An arginine on a target helix sits where the two chains of this antibody Fv meet, with heavy-chain side chains resting against it and the light-chain backbone hydrogen bonding to it. The target is holo-[acyl-carrier-protein] synthase from Halorhodospira halophila. All structures here are models, so every effect on binding is a prediction, not a measurement.

Target sequence: MIAGIGTDIVAVVRLERALERHGERFAQRILAPTELLNFREGGATAAFLARRFAAKEAASKALGTGFSDGVTLRDLEVVHDVRGQPSLRFHGAAAERAVALGVSEAALSLSDEREYAVAFVILVTG

Starting Fv: VH: QVQLVQSGAEVKKPGASVKVSCKAFGYLFTSDPIHWVRQAPGQGLEWVGWINPKSGDTNYAQKFQGRVTMTRDTSISTAYMELSRLRSDDTAVYYCARFSYMRPDEDIWGQGTMVTVSS VL: DIQMTQSPSSVSASVGDRVTIACRASESAQNDLNWYQQRPGKAPQLLIYAVSNLRSGVPSRFSGSGSGTDFTLTINSLQPEDFATYYCQQLWMDTVTFGGGTKLEIK

Backbone model:
């Protein structure tokens, strides 16, 4: 059964401007610690941030909270399996919300072009 | 010791331009954006834009696109805001500021520069 | 640009009262939401940064709360020096927006 659905599209230029304005402190606000390491290793690009930001926005919509009730961007960690397939790991208030919804799996699909990143999240109950 | 000091009051006629300066003391000028905010008499605060002092890159509020230019001179730790084609409703106090982001005590405002536009 | 709607535009209250001021953002401001106090003829002064953190020297009767798009400033037990104008400010991604302000007056 589907517990929630969320989608988001973000213009890469918004992330470019935010990085220009705030430096790496902006990335630190969005990325969980592991994601921040990957960001630095991958050249610290706005495109990387845009993909993560879109995924986290979509996840917050799927949870039905947005970024209210203590749910933060860093709590919506994008992880990858051994084949490189993306998924989500929830922490903190996001994890509590997922438990309350009975979520057994969070599916994530990402796509991007030069100008945009888009993400789609489905939360599944077991 | 950390402060932003602005140039003095200006009186201008409609159609003219004004350039306000903002000099930074006591911190690394290139470390944070400088913002400009204005406040017309009896009115609220209105953000004009920011400049990154390191790169010179800017971002302006839509209302000011095409009329405002922000620049800086890193050798003297000074930011500038120039507003062109002045109108009477541009009469305001213009502040430069560094805003708090992720850290306490990063919030610093200049003393304000009164710009009066009258015929 | 993220639009900030601040309410009420003015409040009349007595010393000792509790006052609540609200700000709503047109899209998520995350936790980059500040509150300022401005007295006549003075530059704005930061009260609260990142939604709920009091700036050093700000009395504990001030508090901030909220998340995402909805934020609140609360002043418990108003004092004479609290009568001023209050502004919220979002400074999330690439722009900055102030709320329209709330003038707090003595009843």
């Amino acid at each position: 059964m589907i517990a929630g659905i969320g989608t988001d599209i973000v213009a890469v230029v918004r992330l470019e401007r935010a990085l220009e304005r705030h430096g790496e402190r902006f990335a630190q606000r969005i990325l969980a610690p592991t994601e921040l390491l990957n960001f630095r290793e991958g050249g610290a690009t706005a495109a990387f941030l845009a993909r993560r930001f879109a995924a986290k926005e979509a996840a917050s919509k799927a949870l039905g909270t947005g970024f209210s009730d203590g749910v933060t961007l860093r709590d919506l960690e994008v992880v990858h399996d051994v084949r490189g397939q993306p998924s989500l790991r929830f922490h903190g208030a996001a994890a509590e919300r997922a438990v309350a919804l009975g979520v057994s799996e969070a599916a994530l699909s990402l796509s991007d072009e030069r100008e945009y990143a888009v993400a789609f999240v489905i939360l599944v109950t077991g | 010791q950390v402060q932003l000091v602005q140039s003095g009051a200006e009186v201008k006629k409609p159609g003219a331009s004004v350039k306000v300066s903002c000099k930074a003391f006591g911190y690394l000028f290139t470390s944070d954006p400088i913002h400009w905010v204005r406040q017309a008499p009896g009115q609220g605060l209105e953000w004009v834009g920011w400049i990154n002092p390191k790169s010179g890159d800017t971002n302006y509020a839509q209302k000011f696109q095409g009329r405002v230019t922000m620049t800086r001179d890193t050798s003297i730790s000074t930011a500038y805001m120039e507003l062109s084609r002045l109108r009477s409703d541009d009469t305001a106090v213009y502040y430069c500021a560094r805003f708090s982001y992720m850290r306490p005590d990063e919030d610093i405002w200049g003393q304000g520069t009164m710009v009066t536009v009258s015929s | 640009d993220i639009q900030m709607t601040q309410s009420p535009s003015s409040v009349s209250a007595s010393v000792g009262d509790r006052v609540t001021i609200a700000c709503r953002a047109s899209e998520s401001a995350q936790n980059d939401l500040n509150w300022y106090q401005q007295r006549p003829g003075k530059a704005p002064q930061l009260l609260i940064y990142a939604v709920s953190n009091l700036r050093s020297g700000v009395p504990s009767r001030f508090s901030g709360s909220g998340s995402g798009t909805d934020f609140t400033l609360t002043i418990n037990s108003l004092q004479p020096e609290d009568f001023a104008t209050y502004y919220c400010q979002q400074l999330w991604m690439d722009t900055v927006t102030f709320g329209g302000g709330t003038k707090l007056e003595i009843k």

Binder residues are marked HC (heavy chain) or LC (light chain), and unmarked residues are the target's. Numbering is sequential along each chain.

The central arginine is Arg21. The heavy chain also meets Glu20, His22 and Arg25, while the light chain reaches Arg14, Arg17, Arg29 and a hydrophobic patch that includes Phe26, Phe53, Phe67 and Leu73. Each design is built on, and compared with, the best so far, called the template.

## Design 1: HC Trp50 and Asn52

Replacing HC Trp50 with Tyr and HC Asn52 with His is predicted to destabilize the complex greatly. In the template, the tryptophan lies against Glu20 and Arg21, and the asparagine hydrogen bonds to Glu20's backbone and side chain. The variant cannot be placed reliably, and the two effects cannot be separated.

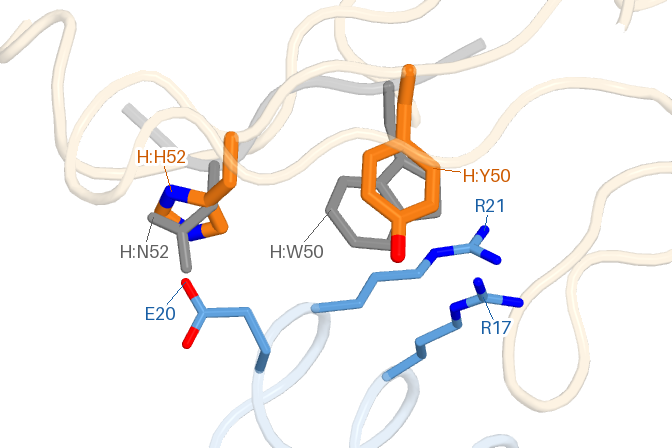
HC Trp50 to Tyr and HC Asn52 to His, with old side chains gray, new ones orange, and target Arg17, Glu20 and Arg21 blue. Throughout, dashed lines are the polar contacts of just the one model drawn; only those that persist from model to model count as bonds in the text.

## Design 2: LC Asp94

LC Asp94 to Tyr is computed to be highly unfavorable. This CDR-L3 aspartate rests against Arg17. The variant's binding geometry is uncertain, but a bulky, neutral ring plausibly suits this positive surface less than a small acid does.

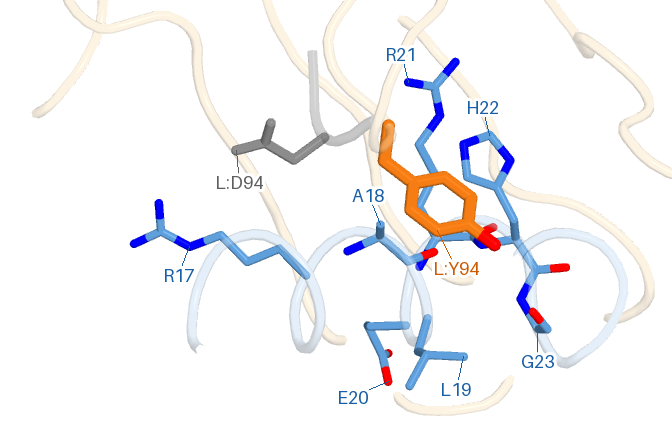
LC Asp94 to Tyr, overlaid on the template's pose, beside target Arg17 through Gly23.

## Design 3: LC Asp32

With LC Asp32 to Asn, the Fv is predicted to bind far more weakly. The aspartate, in CDR-L1, forms a salt bridge with Arg29. No dependable pose emerges, but asparagine has nearly the same shape, which points to the charge as what matters.

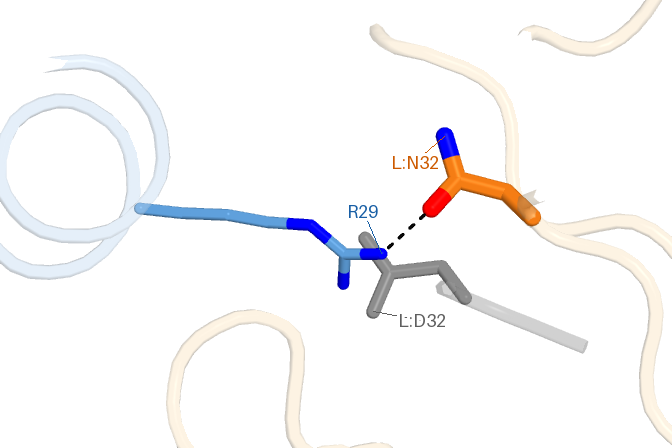
LC Asp32 to Asn beside target Arg29.

## Design 4: LC Leu91

LC Leu91 to Trp is predicted to destabilize the complex severely. The leucine hydrogen bonds to Arg21 through its backbone. A large indole might displace this stretch of CDR-L3, though the model is too uncertain to show it.

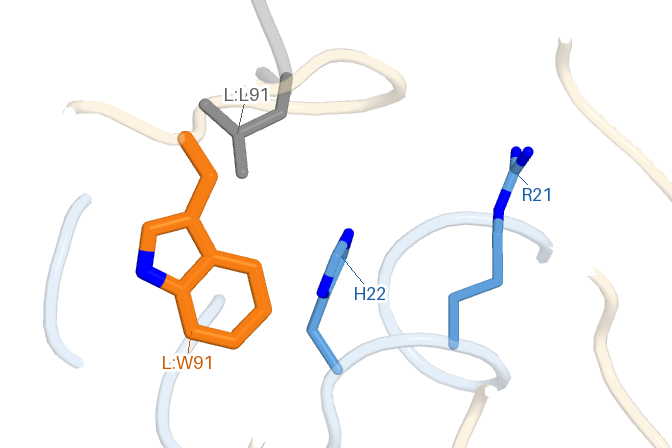
LC Leu91 to Trp near target Arg21 and His22.

## Design 5: HC Asp57

HC Asp57 to Val is computed to be strongly favorable. The aspartate, in CDR-H2, holds a negative charge close to that of Glu20. Valine still touches Glu20 and presumably relieves the repulsion. HC Asn52 loses its own packing against that glutamate. This design becomes the template.

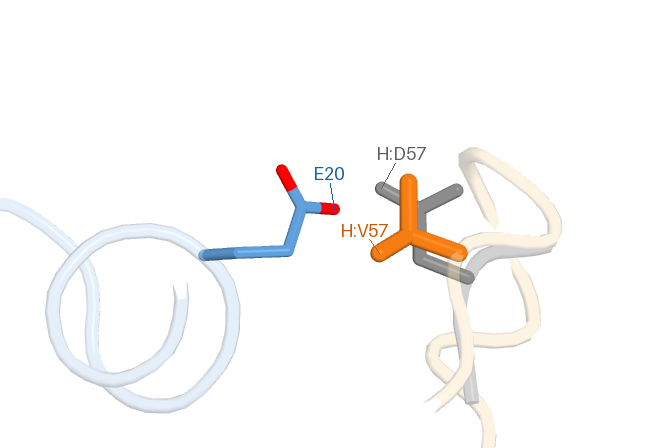
HC Asp57 to Val beside target Glu20.

## Design 6: HC His35 and LC Asn31

The design combining HC His35 to Tyr with LC Asn31 to Asp is predicted to bind more tightly. Histidine hardly reaches Arg21, whereas the longer tyrosine lies against it and adds a hydrogen bond. The new aspartate only grazes Arg29, where asparagine had no lasting target contact. Two backbone hydrogen bonds disappear, from LC Gln30 to Arg29 and from LC Trp92 to His22. Neither replacement is tested alone, and both carry forward.

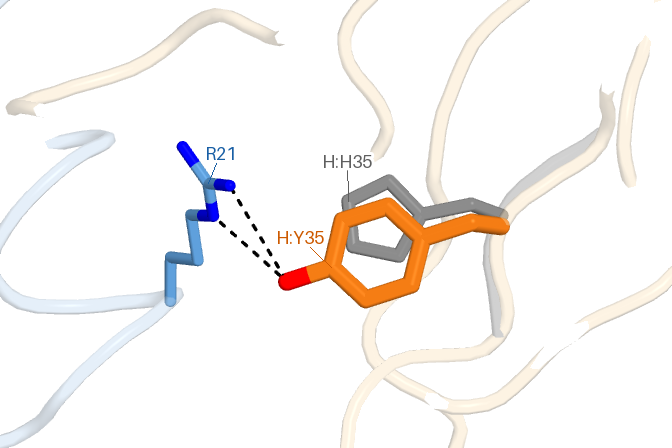
HC His35 to Tyr beside target Arg21.

## Design 7: LC Glu27 and Asp32

Together, LC Glu27 to Tyr and LC Asp32 to Trp are computed to be unfavorable. The tyrosine gives up a marginal contact with Arg14, and the tryptophan trades the Arg29 salt bridge for packing against His22 and Arg29. LC Asp31 takes over that bridge, but HC Tyr101 loses its packing with His22 and Arg25, as does LC Trp92 with Arg29. The added bulk may unsettle neighboring loops.

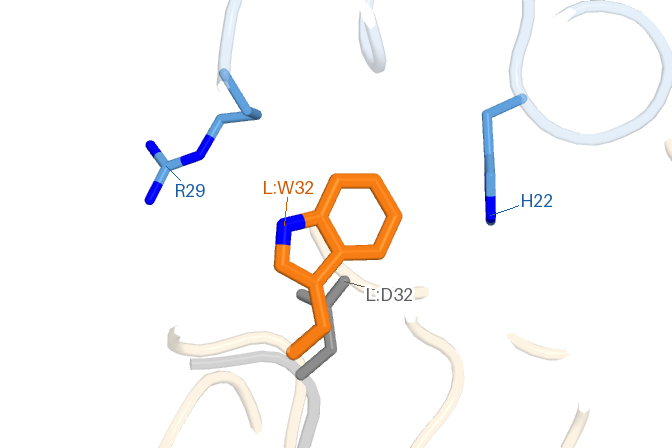
LC Asp32 to Trp with target His22 and Arg29.

## Design 8: LC Leu91

LC Leu91 to Asp gives an Fv predicted to bind more weakly. Either residue only brushes Arg21 and His22. HC Met102 even gains contact with Arg25, and LC Trp92 a backbone hydrogen bond to His22, so the contacts do not explain the result. Taken with design 4, it suggests that leucine's size and hydrophobicity support the loop.

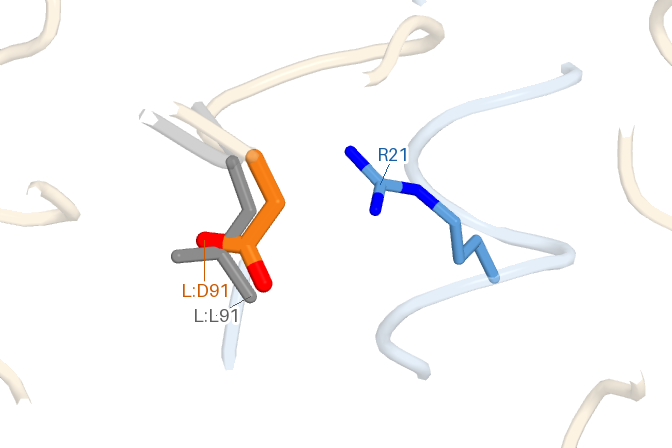
LC Leu91 to Asp near target Arg21.

## Design 9: HC Asn52 and Tyr101

Pairing HC Asn52 to Tyr with HC Tyr101 to Ser is predicted to destabilize the complex. At HC 52, two hydrogen bonds to Glu20 give way to simple packing. In CDR-H3, HC Tyr101 lies against His22 and Arg25 and hydrogen bonds to Arg25 and Arg29, whereas serine scarcely reaches the target. Either loss could be responsible, and new salt bridges from LC Asp31 to Arg29 and LC Asp94 to Arg17 apparently do not compensate.

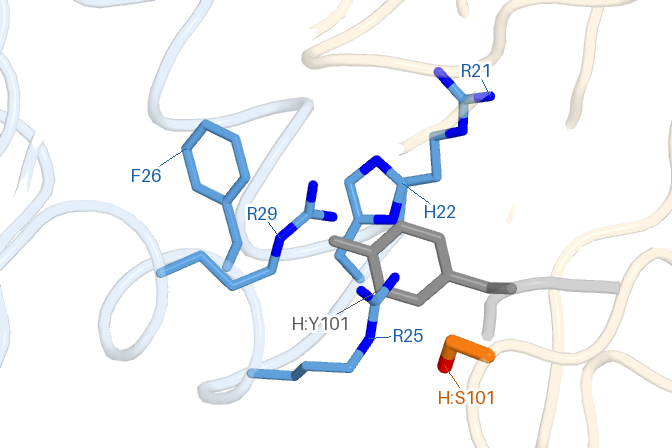
HC Tyr101 to Ser among target Arg21, His22, Arg25, Phe26 and Arg29.

## Design 10: LC Gln30

LC Gln30 to Ser is computed to be unfavorable. Glutamine extends to Phe67 and Leu73, while serine only skims Arg29 and is probably too short to cover that hydrophobic surface. HC Tyr35 also loses its hydrogen bond to Arg21, although LC Trp92 gains contact with Ile30.

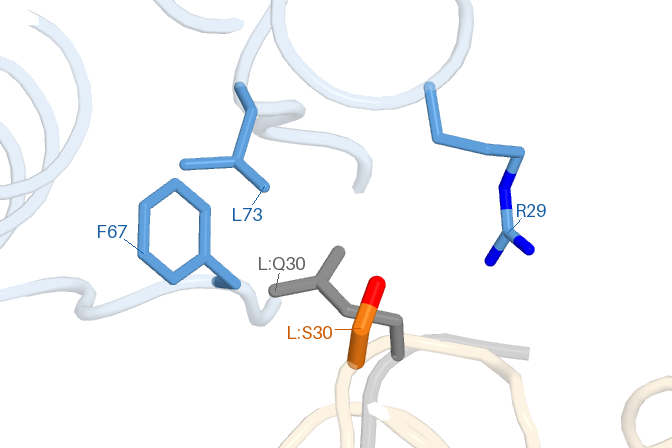
LC Gln30 to Ser with target Arg29, Phe67 and Leu73.

## Design 11: HC Asn59 and Tyr101

HC Asn59 to Leu with HC Tyr101 to Arg leaves predicted binding about the same. Leucine keeps contact with Arg17 but loses the hydrogen bond. Arginine abandons His22 and Arg25 and sits against the like-charged Arg29. Gains elsewhere, including HC Trp50 against Glu20 and HC Met102 against Arg25, may offset these costs. Neither replacement is kept.

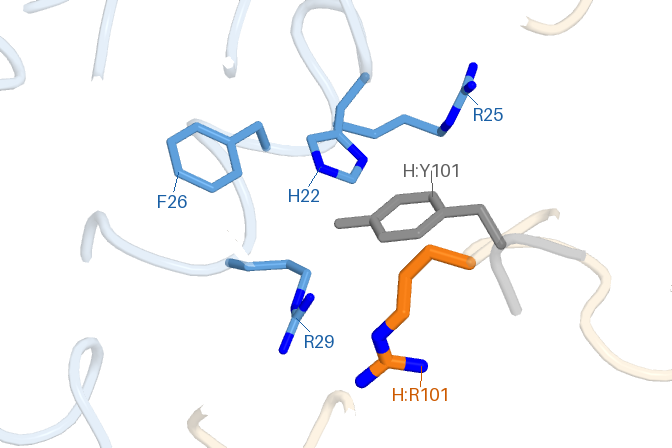
HC Tyr101 to Arg among target His22, Arg25, Phe26 and Arg29.

## Design 12: HC Ser55

HC Ser55 to His is computed to be roughly neutral. Both side chains hydrogen bond to Glu20, and histidine's extra packing there seems to add little. The template keeps serine.

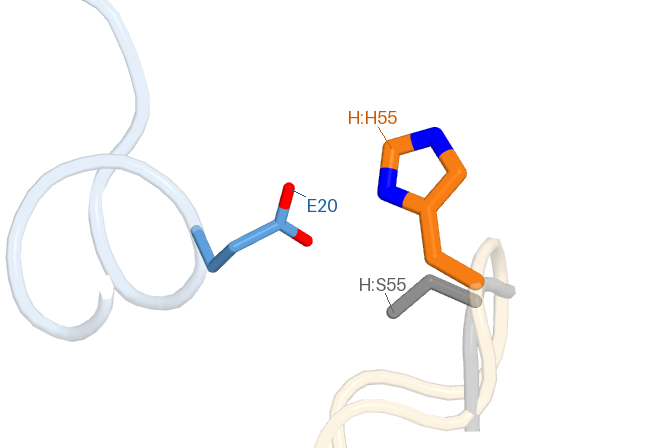
HC Ser55 to His beside target Glu20.

## Design 13: HC Val57

HC Val57 to Tyr is predicted to stabilize the complex. Valine touches only Glu20, whereas tyrosine spans Glu16, Arg17 and Glu20, probably helping by covering more of the helix without adding charge. LC Asp94 gains a salt bridge with Arg17, while HC Asn59 loses its hydrogen bond to that arginine. The tyrosine joins the template.

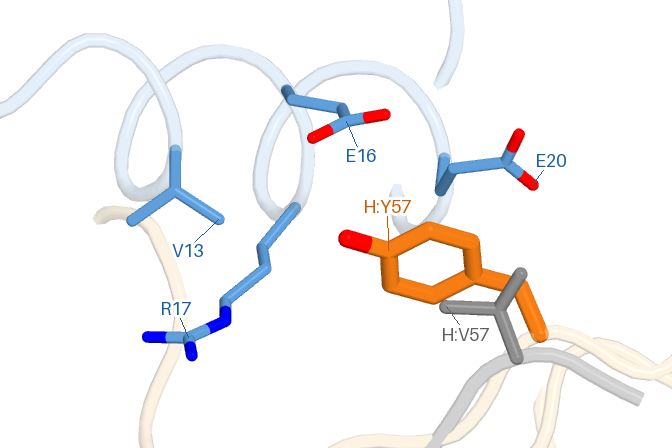
HC Val57 to Tyr with target Val13, Glu16, Arg17 and Glu20.

## Design 14: HC Asn59

With HC Asn59 to Glu, the Fv is predicted to bind much more weakly. Glutamate keeps asparagine's contact with Arg17 and adds a salt bridge. However, HC Trp50 loses its packing with Arg17, and HC Tyr57 with both Glu16 and Arg17. The new ion pair may draw the arginine away from these rings, costing more than it supplies.

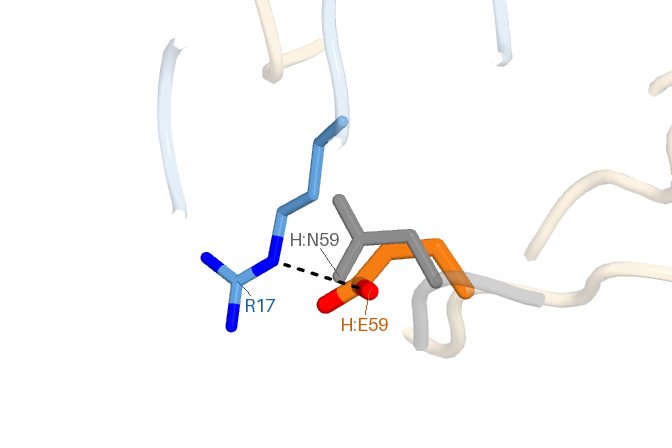
HC Asn59 to Glu beside target Arg17.

## Design 15: HC Tyr57 and Tyr101

The combination of HC Tyr57 to Trp and HC Tyr101 to Phe is computed to be unfavorable. Tryptophan still touches Glu16 and Glu20 but misses Arg17. Phenylalanine stays against His22 but loses Arg25 and, lacking a hydroxyl, the hydrogen bond to Arg29. Either replacement could account for the decline.

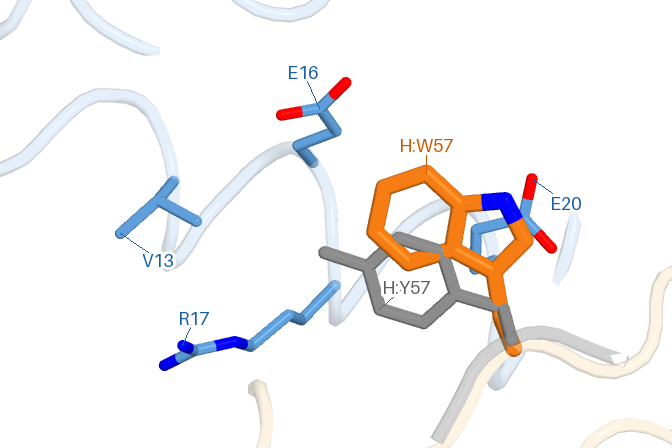
HC Tyr57 to Trp with target Val13, Glu16, Arg17 and Glu20.

## The resulting interface

Design 13 ranks highest and is predicted to bind far more tightly than the starting Fv. Its net replacements are HC His35 to Tyr, HC Asp57 to Tyr and LC Asn31 to Asp.

Final Fv: VH: QVQLVQSGAEVKKPGASVKVSCKAFGYLFTSDPIYWVRQAPGQGLEWVGWINPKSGYTNYAQKFQGRVTMTRDTSISTAYMELSRLRSDDTAVYYCARFSYMRPDEDIWGQGTMVTVSS VL: DIQMTQSPSSVSASVGDRVTIACRASESAQDDLNWYQQRPGKAPQLLIYAVSNLRSGVPSRFSGSGSGTDFTLTINSLQPEDFATYYCQQLWMDTVTFGGGTKLEIK

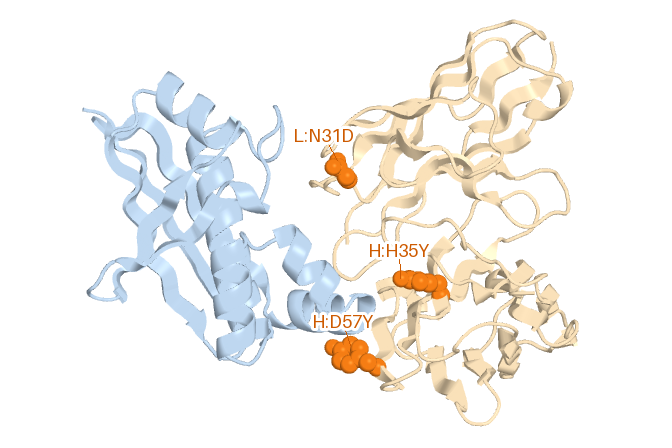
The whole final complex, with the target pale blue, the binder pale orange and side chains that differ from the start as orange spheres.

The predictions favor uncharged heavy-chain residues along the helix from Glu16 to Arg21. HC Tyr35 and HC Trp50 lie against Arg21, and HC Asn52 and HC Ser55 hydrogen bond to Glu20, with histidine tolerated at HC 55. At HC 57, tyrosine is preferred to valine, and valine strongly to aspartate. Farther along, HC Tyr101 links His22, Arg25 and Arg29, though its contribution is never isolated.

On the light chain, the models favor aspartate at LC 32 for Arg29 and at LC 94 for Arg14 and Arg17, along with leucine at LC 91. The long or bulky side chains of LC Gln30, LC Trp92 and LC Met93 cover the hydrophobic patch.

The predictions argue against removing those two aspartates, shortening LC Gln30, or putting a large ring or an acid at LC 91. Even on this arginine-rich surface, they disfavor an acid that faces Glu20, as at HC 57, or whose salt bridge comes at the expense of aromatic packing, as at HC 59.